The target is a DUF2150 family protein from Archaeoglobi, and the sequence shown may be only one domain of it. The binder is a 67-residue minibinder. Every structure and outcome described here is computed by a prediction model, and none has been tested at the bench.

Target sequence: MEFYSQSRFSNWVNKIAETELDEDNPETFAVFDQMLEDVIIACLSIIRAVKEREIRKADAVKEVEKILGLIPNHDFGDELKNELFQFTLESIKAVLLSFRLYFEGKISKKSFEALLKDALKKEQSGDYEGSLNAVAQMGAKVIKGEQLPELDIPEDSAVISWIDGIDAISSVLELSKIDAPTE

Starting binder sequence: MIRYKSLFDSSKRFIARFVYFLYSKYVSRNPGELKEIVEKFEKAMEKGDLKAMLEAFKALIRALFKK

Predicted complex (target, then binder):
């Protein structure tokens, strides 16, 4: 079973390429958020498949790692598109790493504020991989059901794109509860 | 410091995402103008004033990419 393919990523790249961004029509920017949400929905399908015993947790980890390896890159020839695309790709990376930690059972007991502090400290020391991993630990807590609090992020910090990814997980989960019947 | 707030309205969530992203990346380039724009955005968000939020977003895009 394939949960997210290279062709699915390519379809988003094509859709972004075909979209004329217009700040007077903000709906033209929604495609980036839609791409992020599409990946999150696929990851929730992996959770469902594990819960229904269609696949094992170890298989879910492999599926997430496969999707991570498929994340595209593209130059649209437009500075605004390129900036928002790269932001979106970083959000997607943080999302996928969060689900990997969740399926591995690696759910941090640290608070969201402590994990953010870790991420910022690691960023300041140039450890961007460690910084991203700290944000992904926040994401695993969100996937488990914890509520993401308001956070104070330094103005020049790169973690904002990763936190945005975690926030998107929270948003999709809340919409699922609103649209789904009670257990 | 940027006060990041979780947003549940997915149809408008991207506005806040992009405002904070672009501000965080470019603030050192034009700190006075960009800070003013983001402050207006934050006040609009606190009041739930979507129209003012959209005007701040538009101002940010123009300041950075269009003039």
């Amino acid at each position: 079973m394939e949960f997210y393919s290279q062709s699915r990523f390519s379809n988003w790249v094509n859709k972004i390429a075909e979209t004329e961004l217009d700040e007077d029509n903000p709906e033209t920017f929604a495609v980036f958020d839609q791409m992020l949400e599409d990946v999150i929905i696929a990851c929730l399908s992996i959770i469902r498949a594990v819960k229904e015993r269609e696949i094992r947790k170890a298989d879910a980890v492999k599926e997430v790692e496969k999707i991570l390896g498929l994340i595209p890159n593209h130059d649209f020839g437009d500075e605004l598109k390129n900036e928002l695309f790269q932001f979106t790709l970083e959000s997607i990376k943080a999302v996928l790493l969060s689900f990997r930690l969740y399926f591995e059972g690696k759910i941090s007991k640290k608070s969201f504020e402590a994990l953010l502090k870790d991420a910022l400290k690691k960023e300041q020391s140039g450890d961007y991989e460690g910084s991203l991993n700290a944000v992904a630990q926040m994401g695993a807590k969100v996937i488990k059901g914890e509520q993401l609090p308001e956070l104070d992020i330094p103005e020049d910090s790169a973690v904002i794109s990763w936190i945005d990814g975690i926030d998107a997980i929270s948003s999709v989960l809340e919409l699922s509860k609103i649209d789904a019947p009670t257990e | 410091m940027i006060r990041y707030k979780s947003l549940f309205d997915s149809s408008k969530r991207f506005i806040a995402r992009f405002v904070y992203f672009l501000y965080s990346k470019y603030v050192s380039r034009n700190p006075g103008e960009l800070k003013e724009i983001v402050e207006k955005f934050e006040k609009a968000m606190e009041k739930g004033d979507l129209k003012a939020m959209l005007e701040a977003f538009k101002a940010l895009i123009r300041a950075l990419f269009k003039k």

In the starting model, the binder approaches with three elements. A short strand near its N-terminus pairs through its backbone with the target strand: Ile2 with Ile153, and Tyr4 with Leu151. Helix 1 lies across the middle, where Phe14 and Phe18 meet target Phe29 and its neighbors, while Arg17 forms salt bridges with target Asp33 and Asp164. Helix 3 covers the far edge, with Phe65 against Glu79, Leu80 and Glu83, and with Lys58, Arg62 and Lys66 facing the acidic pair Glu23 and Asp24. The target surface is thus greasy in patches and rich in negative charge. Each mutant below is compared with the reference, the best design so far, and replaces it only if predicted to bind better.

Introduce F57W/F65S, two swaps on helix 3, and what you get is a predicted decline in binding. Trp57 still rests on target Phe29, as Phe57 did. Ser65 loses all steady contact with Glu79, Leu80 and Glu83, and Tyr4 no longer touches Leu151. Serine is probably too small to replace the phenyl ring, though the two swaps are not separated. The reference stays.

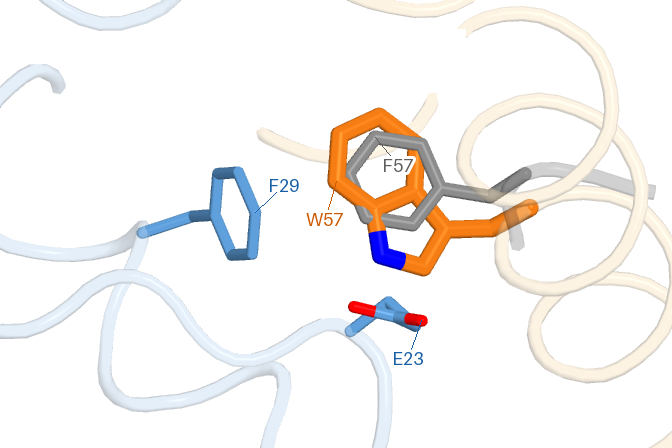
F57W beside target residues Glu23 and Phe29, with the old side chain gray, the new one orange and the target blue. These views use one predicted model apiece and draw its polar contacts as dashes; the text follows the consensus of the predictions, so the two can differ.

The takeaway for I2K/Y23F: binding is predicted to deteriorate. Ile2, on the strand, gives up its backbone pairing with Ile153 and its contact with Glu155. Phe23, on helix 1, still touches Glu155 but lacks the hydroxyl that hydrogen-bonded to it. Tyr4 also loses its backbone bond to Leu151, and Met1 loses Asp152 and Pro154. The strand pairing suffers most visibly, but which swap is responsible remains open. The reference is unchanged.

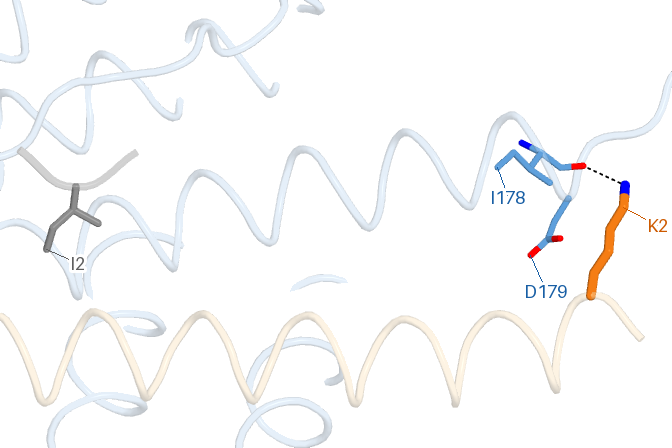
I2K, with the old binder laid onto the new pose, near target residues Ile178 and Asp179.

Scored as a pair, Y26F/V27L on helix 1 gets a beneficial verdict from the model. Phe26 keeps its contact with Glu83 but not Tyr26's hydrogen bond, and Leu27 now grazes Glu155, which Val27 did not reach. Nearby, Leu22 meets Leu84, the Ser24 side chain hydrogen-bonds to the backbone of Glu155, and Arg29 forms a salt bridge with Glu79. Phe65 lets go of Glu83. These gains may outweigh the lost hydrogen bond. This mutant becomes the reference.

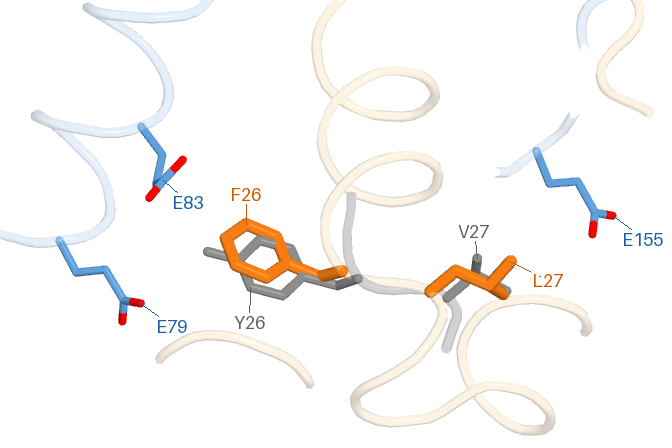
Y26F and V27L near target residues Glu79, Glu83 and Glu155.

Re: Y4F/F14E/M53F on this binder, the mutant is modelled to bind far more loosely. The model cannot place it on the target with confidence, so its new contacts can't be read. In the reference, Tyr4 pairs with Leu151 and touches Ile153, Ile163 and Asp167, Phe14 sits against Pro26, Phe29, Ala30 and Asp33, and Met53 has no steady contact. A negative charge at position 14 likely suits neither the greasy neighbors nor Asp33, but three swaps came together. The reference stands.

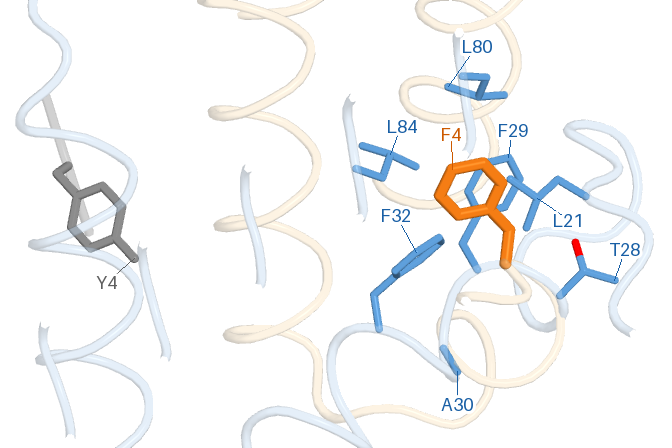
Y4F, with the mutant laid onto the earlier design's pose, near target residues Leu21, Thr28, Phe29, Ala30, Phe32, Leu80 and Leu84.

Effect on affinity, F14L/F18I: predicted beneficial. Both swaps trim rings on helix 1. Leu14 keeps Phe29, Ala30 and Asp33 but drops Pro26; Ile18 keeps Phe29 and Leu84 but drops Phe32 and Phe87. On helix 3, Phe57 gains Glu23 and Pro26, and Ile61 gains Phe29. Arg13 loses a salt bridge with Glu37, Leu22 its contact with Leu84, and Lys25 its packing on Glu83. The smaller side chains may leave room for helix 3 to engage. The pair is carried forward.

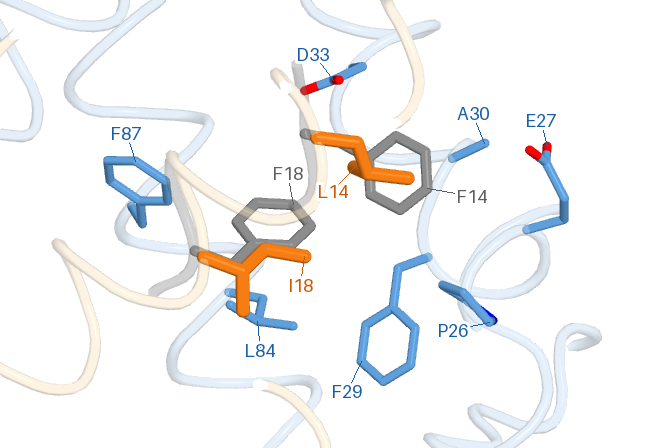
F14L and F18I near target residues Pro26, Glu27, Phe29, Ala30, Asp33, Leu84 and Phe87.

The reference is altered by F26M/L27V, and its predicted grip on the target is thereby loosened. Met26 still covers Glu83, but Val27 no longer reaches Glu155, probably because it is shorter than leucine. Ser24 loses its hydrogen bonds to the backbone of Glu155 and Ser157, and Ile61 trades Phe29 for Leu80. The reference remains as it was.

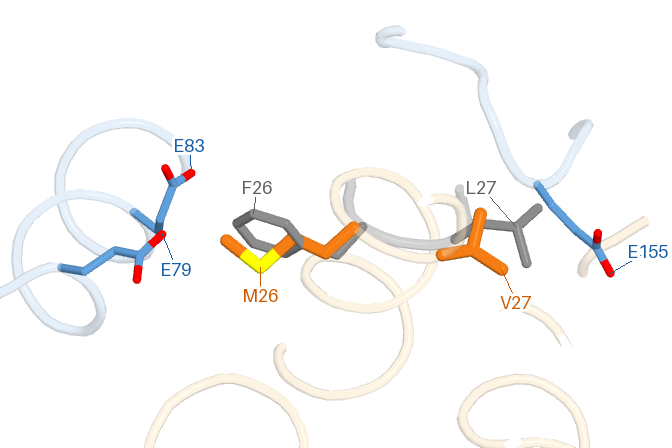
F26M and L27V near target residues Glu79, Glu83 and Glu155.

Introduce R62Q/F65Y on helix 3 and what you get is a predicted decline in binding. Arg62 forms salt bridges with Glu23 and Asp24; Gln62, which has no charge, only brushes Glu23. Tyr65 keeps Phe65's contacts with Glu79 and Leu80. Elsewhere, Arg29 loses its salt bridge with Glu79, Tyr4 gains Asp164, Lys25 gains Glu83, and Ile61 again trades Phe29 for Leu80. The missing positive charge is the likelier cause, not a proven one. The reference holds.

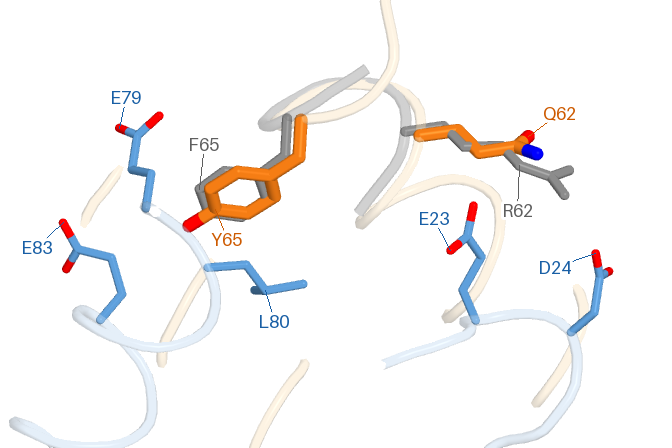
F65Y and R62Q near target residues Glu23, Asp24, Glu79, Leu80 and Glu83.

The takeaway for M1Y/K58N: binding is predicted to deteriorate. Tyr1, in the N-terminal loop, meets the same Asp152, Ile153 and Pro154 as Met1. Asn58 still touches Glu23, but a hydrogen bond replaces Lys58's salt bridge with Asp24. Ile61 gains Leu80. Losing a positive charge beside two acids may explain the result, and the reference stays.

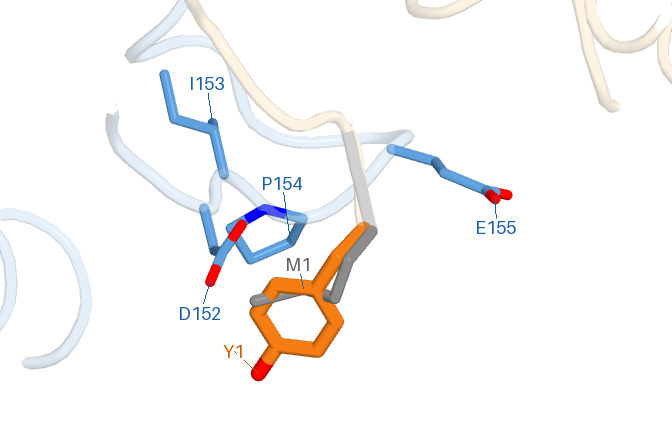
M1Y near target residues Asp152, Ile153, Pro154 and Glu155.

Scored together, M1E/R17Y draws a strongly detrimental predicted verdict. Glu1 brings a negative charge close to Asp152. On helix 1, Tyr17 touches Ile163, Asp164 and Asp167 and hydrogen-bonds to Asp167, but Arg17's salt bridges with Asp33 and Asp164 are gone. The whole pose shifts: Tyr4 loses its hydrogen bond to Asp164, Leu14 its contact with Ala30, and Ser24 its bond to the backbone of Glu155. Both swaps make the charge match worse, and their shares can't be divided. The reference is kept.

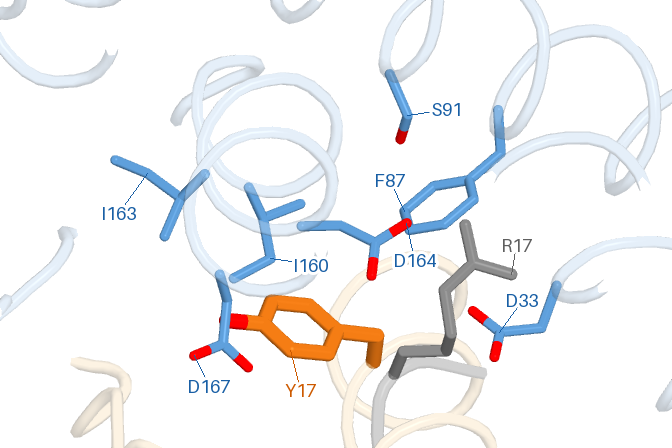
R17Y near target residues Asp33, Phe87, Ser91, Ile160, Ile163, Asp164 and Asp167.

Re: S10P/F21Y/K25R on this binder, all on helix 1, the mutant is predicted to bind the target more tightly. Position 10 has no steady contact before or after. Tyr21 gives up Leu84 but keeps Glu83 and Phe87, adding hydrogen bonds to Glu83's side chain and backbone. Arg25 keeps Lys25's salt bridge with Glu83 and now lies against it as well. Arg13 gains Ser171, Phe57 loses Pro26, and Ile61 exchanges Phe29 for Leu80. The added polar contacts with Glu83 plausibly help. This is the new reference.

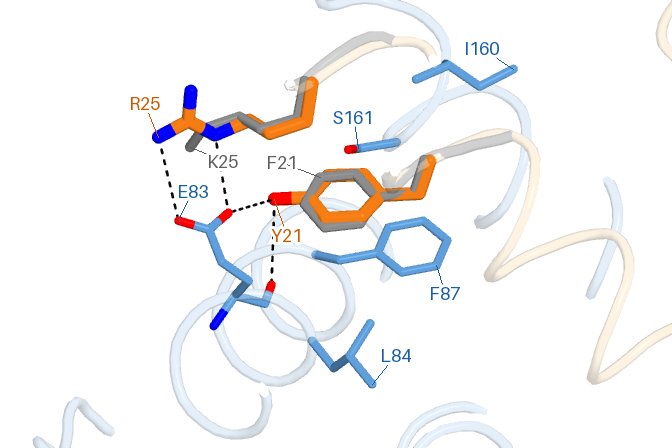
F21Y and K25R near target residues Glu83, Leu84, Phe87, Ile160 and Ser161.

Effect on affinity, L14W/F26S: predicted to be strongly detrimental. Trp14 touches more than Leu14 did, adding Pro26 and Glu27 to Phe29, Ala30 and Asp33. Ser26 leaves Glu83 uncovered. Tyr4 loses its hydrogen bond to Asp167, Arg13 loses Ser171, and Phe57 swaps Glu23 for Pro26, while Pro10 gains Leu175 and Ile61 gains Phe29. Extra contact at one position clearly doesn't guarantee a better prediction; tryptophan's bulk or serine's small size could be at fault. The reference stands.

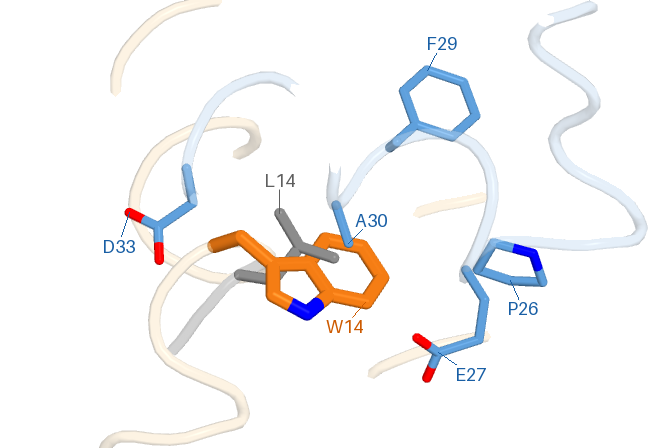
L14W near target residues Pro26, Glu27, Phe29, Ala30 and Asp33.

The reference is altered by R3K/F65Q, and its predicted grip is greatly loosened. Lys3, on the strand, keeps Arg3's light touches on Glu150, Leu151 and Asp152. Gln65 loses Glu79 and merely skims Leu80 and Glu23, and Lys66 loses its salt bridge with Glu23. New contacts from Leu22 to Leu80, Phe26 to Glu79 and Phe57 to Pro26 don't rescue it. A polar side chain probably suits the spot over Leu80 poorly. The reference is retained.

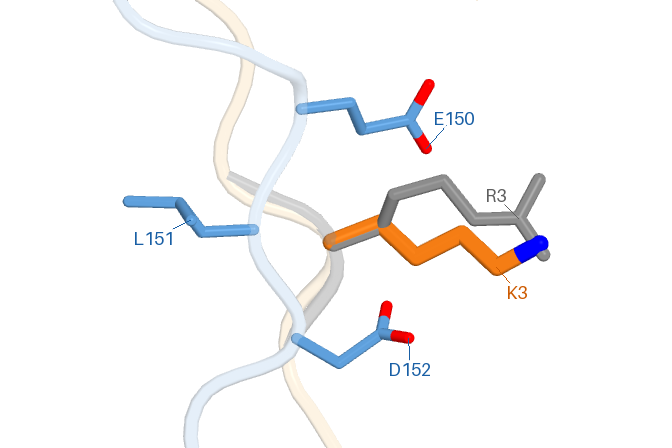
R3K near target residues Glu150, Leu151 and Asp152.

Introduce K35R/I61V and what you get is no predicted shift in binding. Arg35, on helix 2, gains a salt bridge with Glu155, where Lys35 only grazed it. Val61, on helix 3, keeps Glu23 but loses Leu80, perhaps because it is smaller. The two changes may offset each other, or neither may matter much. The reference stays.

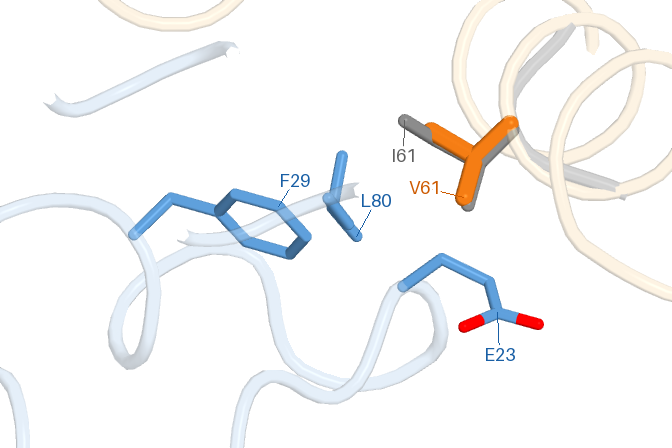
I61V near target residues Glu23, Phe29 and Leu80.

The takeaway for K35H/K66N: binding is predicted to hold steady. His35 loses the faint touch on Glu155, and Asn66, near the end of helix 3, replaces a salt bridge with Glu23 by a hydrogen bond. Arg62 also pairs with Glu23, which may soften the loss. The reference is not replaced.

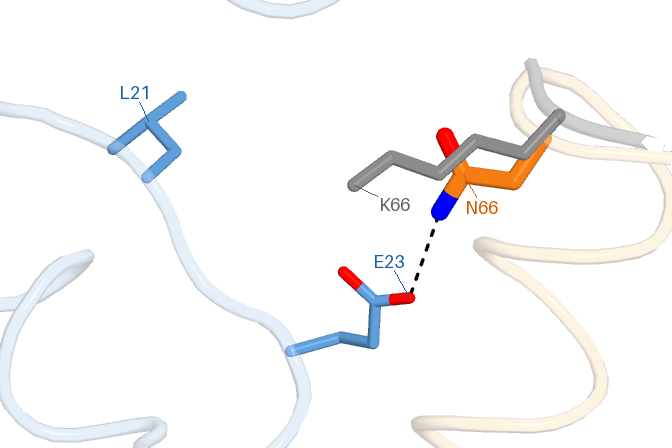
K66N near target residues Leu21 and Glu23.

Scored as a pair, Y21F/F26M gets a detrimental verdict from the model. Phe21 loses both hydrogen bonds to Glu83, though it regains Leu84 and keeps Glu83 and Phe87 in contact. Met26 still covers Glu83, while Leu27 loses Glu155. The missing hydroxyl at position 21 is a reasonable suspect, with Met26 a possible partner. The reference stays put.

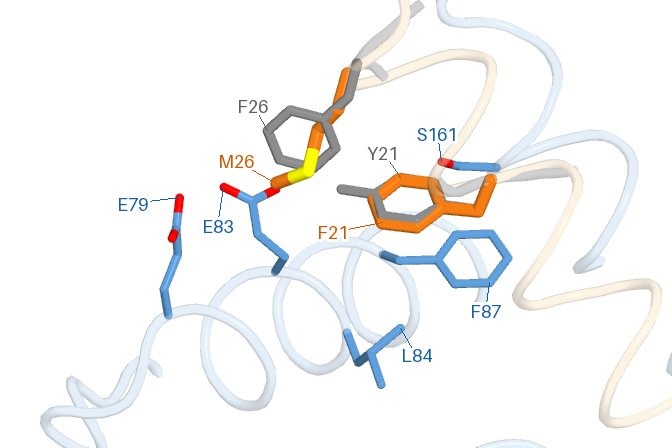
Y21F and F26M near target residues Glu79, Glu83, Leu84, Phe87 and Ser161.

Re: Y4N/L14P on this binder, the mutant is modelled to bind the target more loosely. Asn4 keeps the backbone bond and contact with Leu151 but loses Ile153, Ile160, Ile163, Asp164 and Asp167, including hydrogen bonds to both aspartates. Pro14 only skims Asp33, leaving Phe29 and Ala30. Phe8 loses Glu174 and Arg13 loses Ser171; Leu7 gains Asp167 and Ser24 gains Ile160. Both replacements cover less surface, and proline tends to disturb a helix. The reference remains.

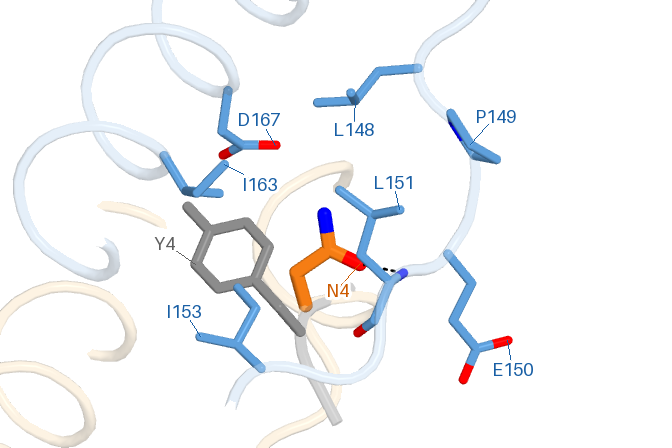
Y4N near target residues Leu148, Pro149, Glu150, Leu151, Ile153, Ile163 and Asp167.

Effect on affinity, K5E/K58E: predicted detrimental. Glu5, in the loop after the strand, sits close to Glu150, where Lys5 made contact. Glu58 still touches Glu23 but faces Asp24 with like charge instead of a salt bridge. Arg13 also loses Ser171. Repulsion between acids is the likely reason, at one site or both. The reference is unchanged.

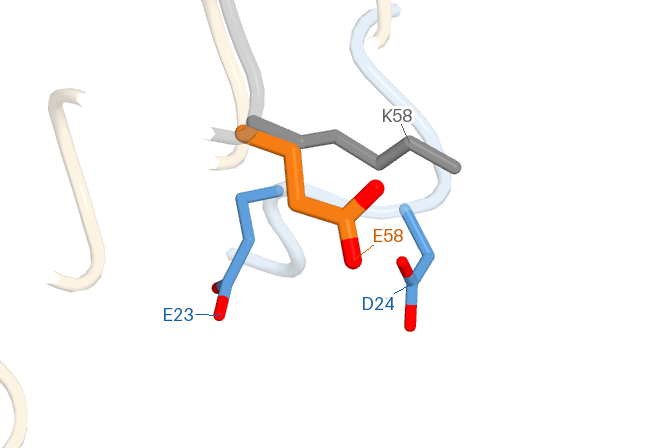
K58E near target residues Glu23 and Asp24.

The reference is altered by Y20R/L54V, and its predicted grip on the target is thereby tightened. Arg20, on helix 1, forms a salt bridge with Asp164, where Tyr20 had no steady contact. Val54, on helix 3, rests on Pro26 just as Leu54 did. Arg13 gains Asp167, Ile15 gains Pro26, and Arg17 gains a hydrogen bond to Ser91. The new positive charge beside an acid is the plainest explanation, though the swaps are not tested apart. This mutant is carried forward.

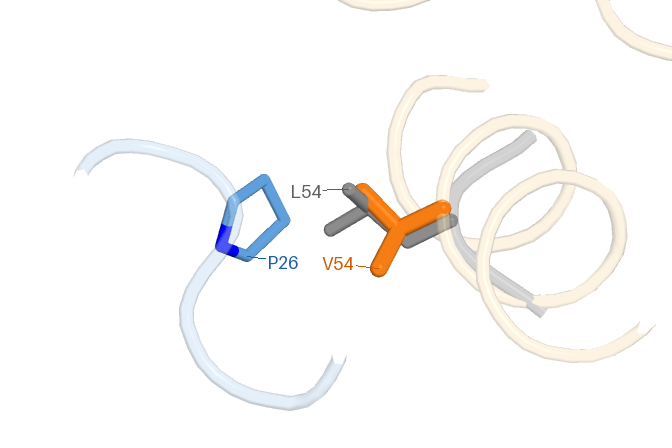
L54V near target residue Pro26.

It is also the best design overall, predicted to bind far better than the starting binder, with a confidently modelled interface.

Final binder sequence: MIRYKSLFDPSKRLIARIVRYLYSRFLSRNPGELKEIVEKFEKAMEKGDLKAMVEAFKALIRALFKK

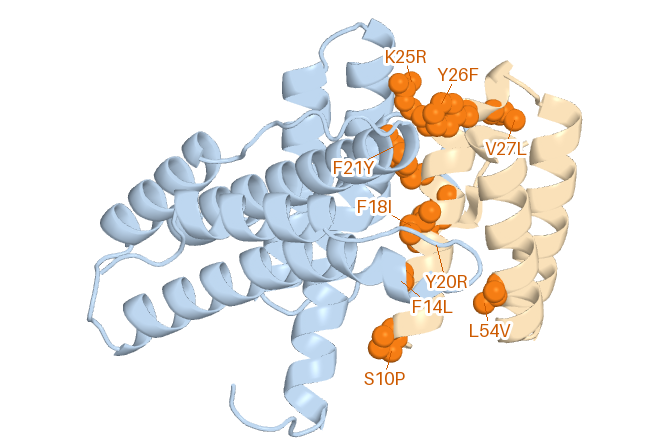
The whole final complex, with the target pale blue, the binder pale orange and the side chains that differ from the start shown as orange spheres.

What does this target want from a binder? The predictions favor a strand that pairs with Leu151 and Ile153, with Ile2 and Tyr4 in place. On helix 1 they favor positive charge facing the acids: Arg17 for Asp33 and Asp164, Arg20 for Asp164, and Arg25 for Glu83. They also favor medium-sized greasy side chains at 14 and 18 against Phe29, and Tyr21 and Phe26 over Glu83. At position 14, glutamate, tryptophan and proline all appear in weaker mutants, always alongside other swaps. On helix 3, Lys58 and Arg62 answer Glu23 and Asp24, while Phe65 covers Leu80; serine, tyrosine and glutamine at 65 each appear in weaker mutants, again never alone. Positions 35, 61 and 66 look more forgiving in the swaps tried. The main thing to avoid is negative charge facing the target's acids, as at positions 1, 5 and 58, followed by small or polar side chains where a ring covers the surface. Because nearly all swaps came in groups, these are leanings of the model, best tested one residue at a time.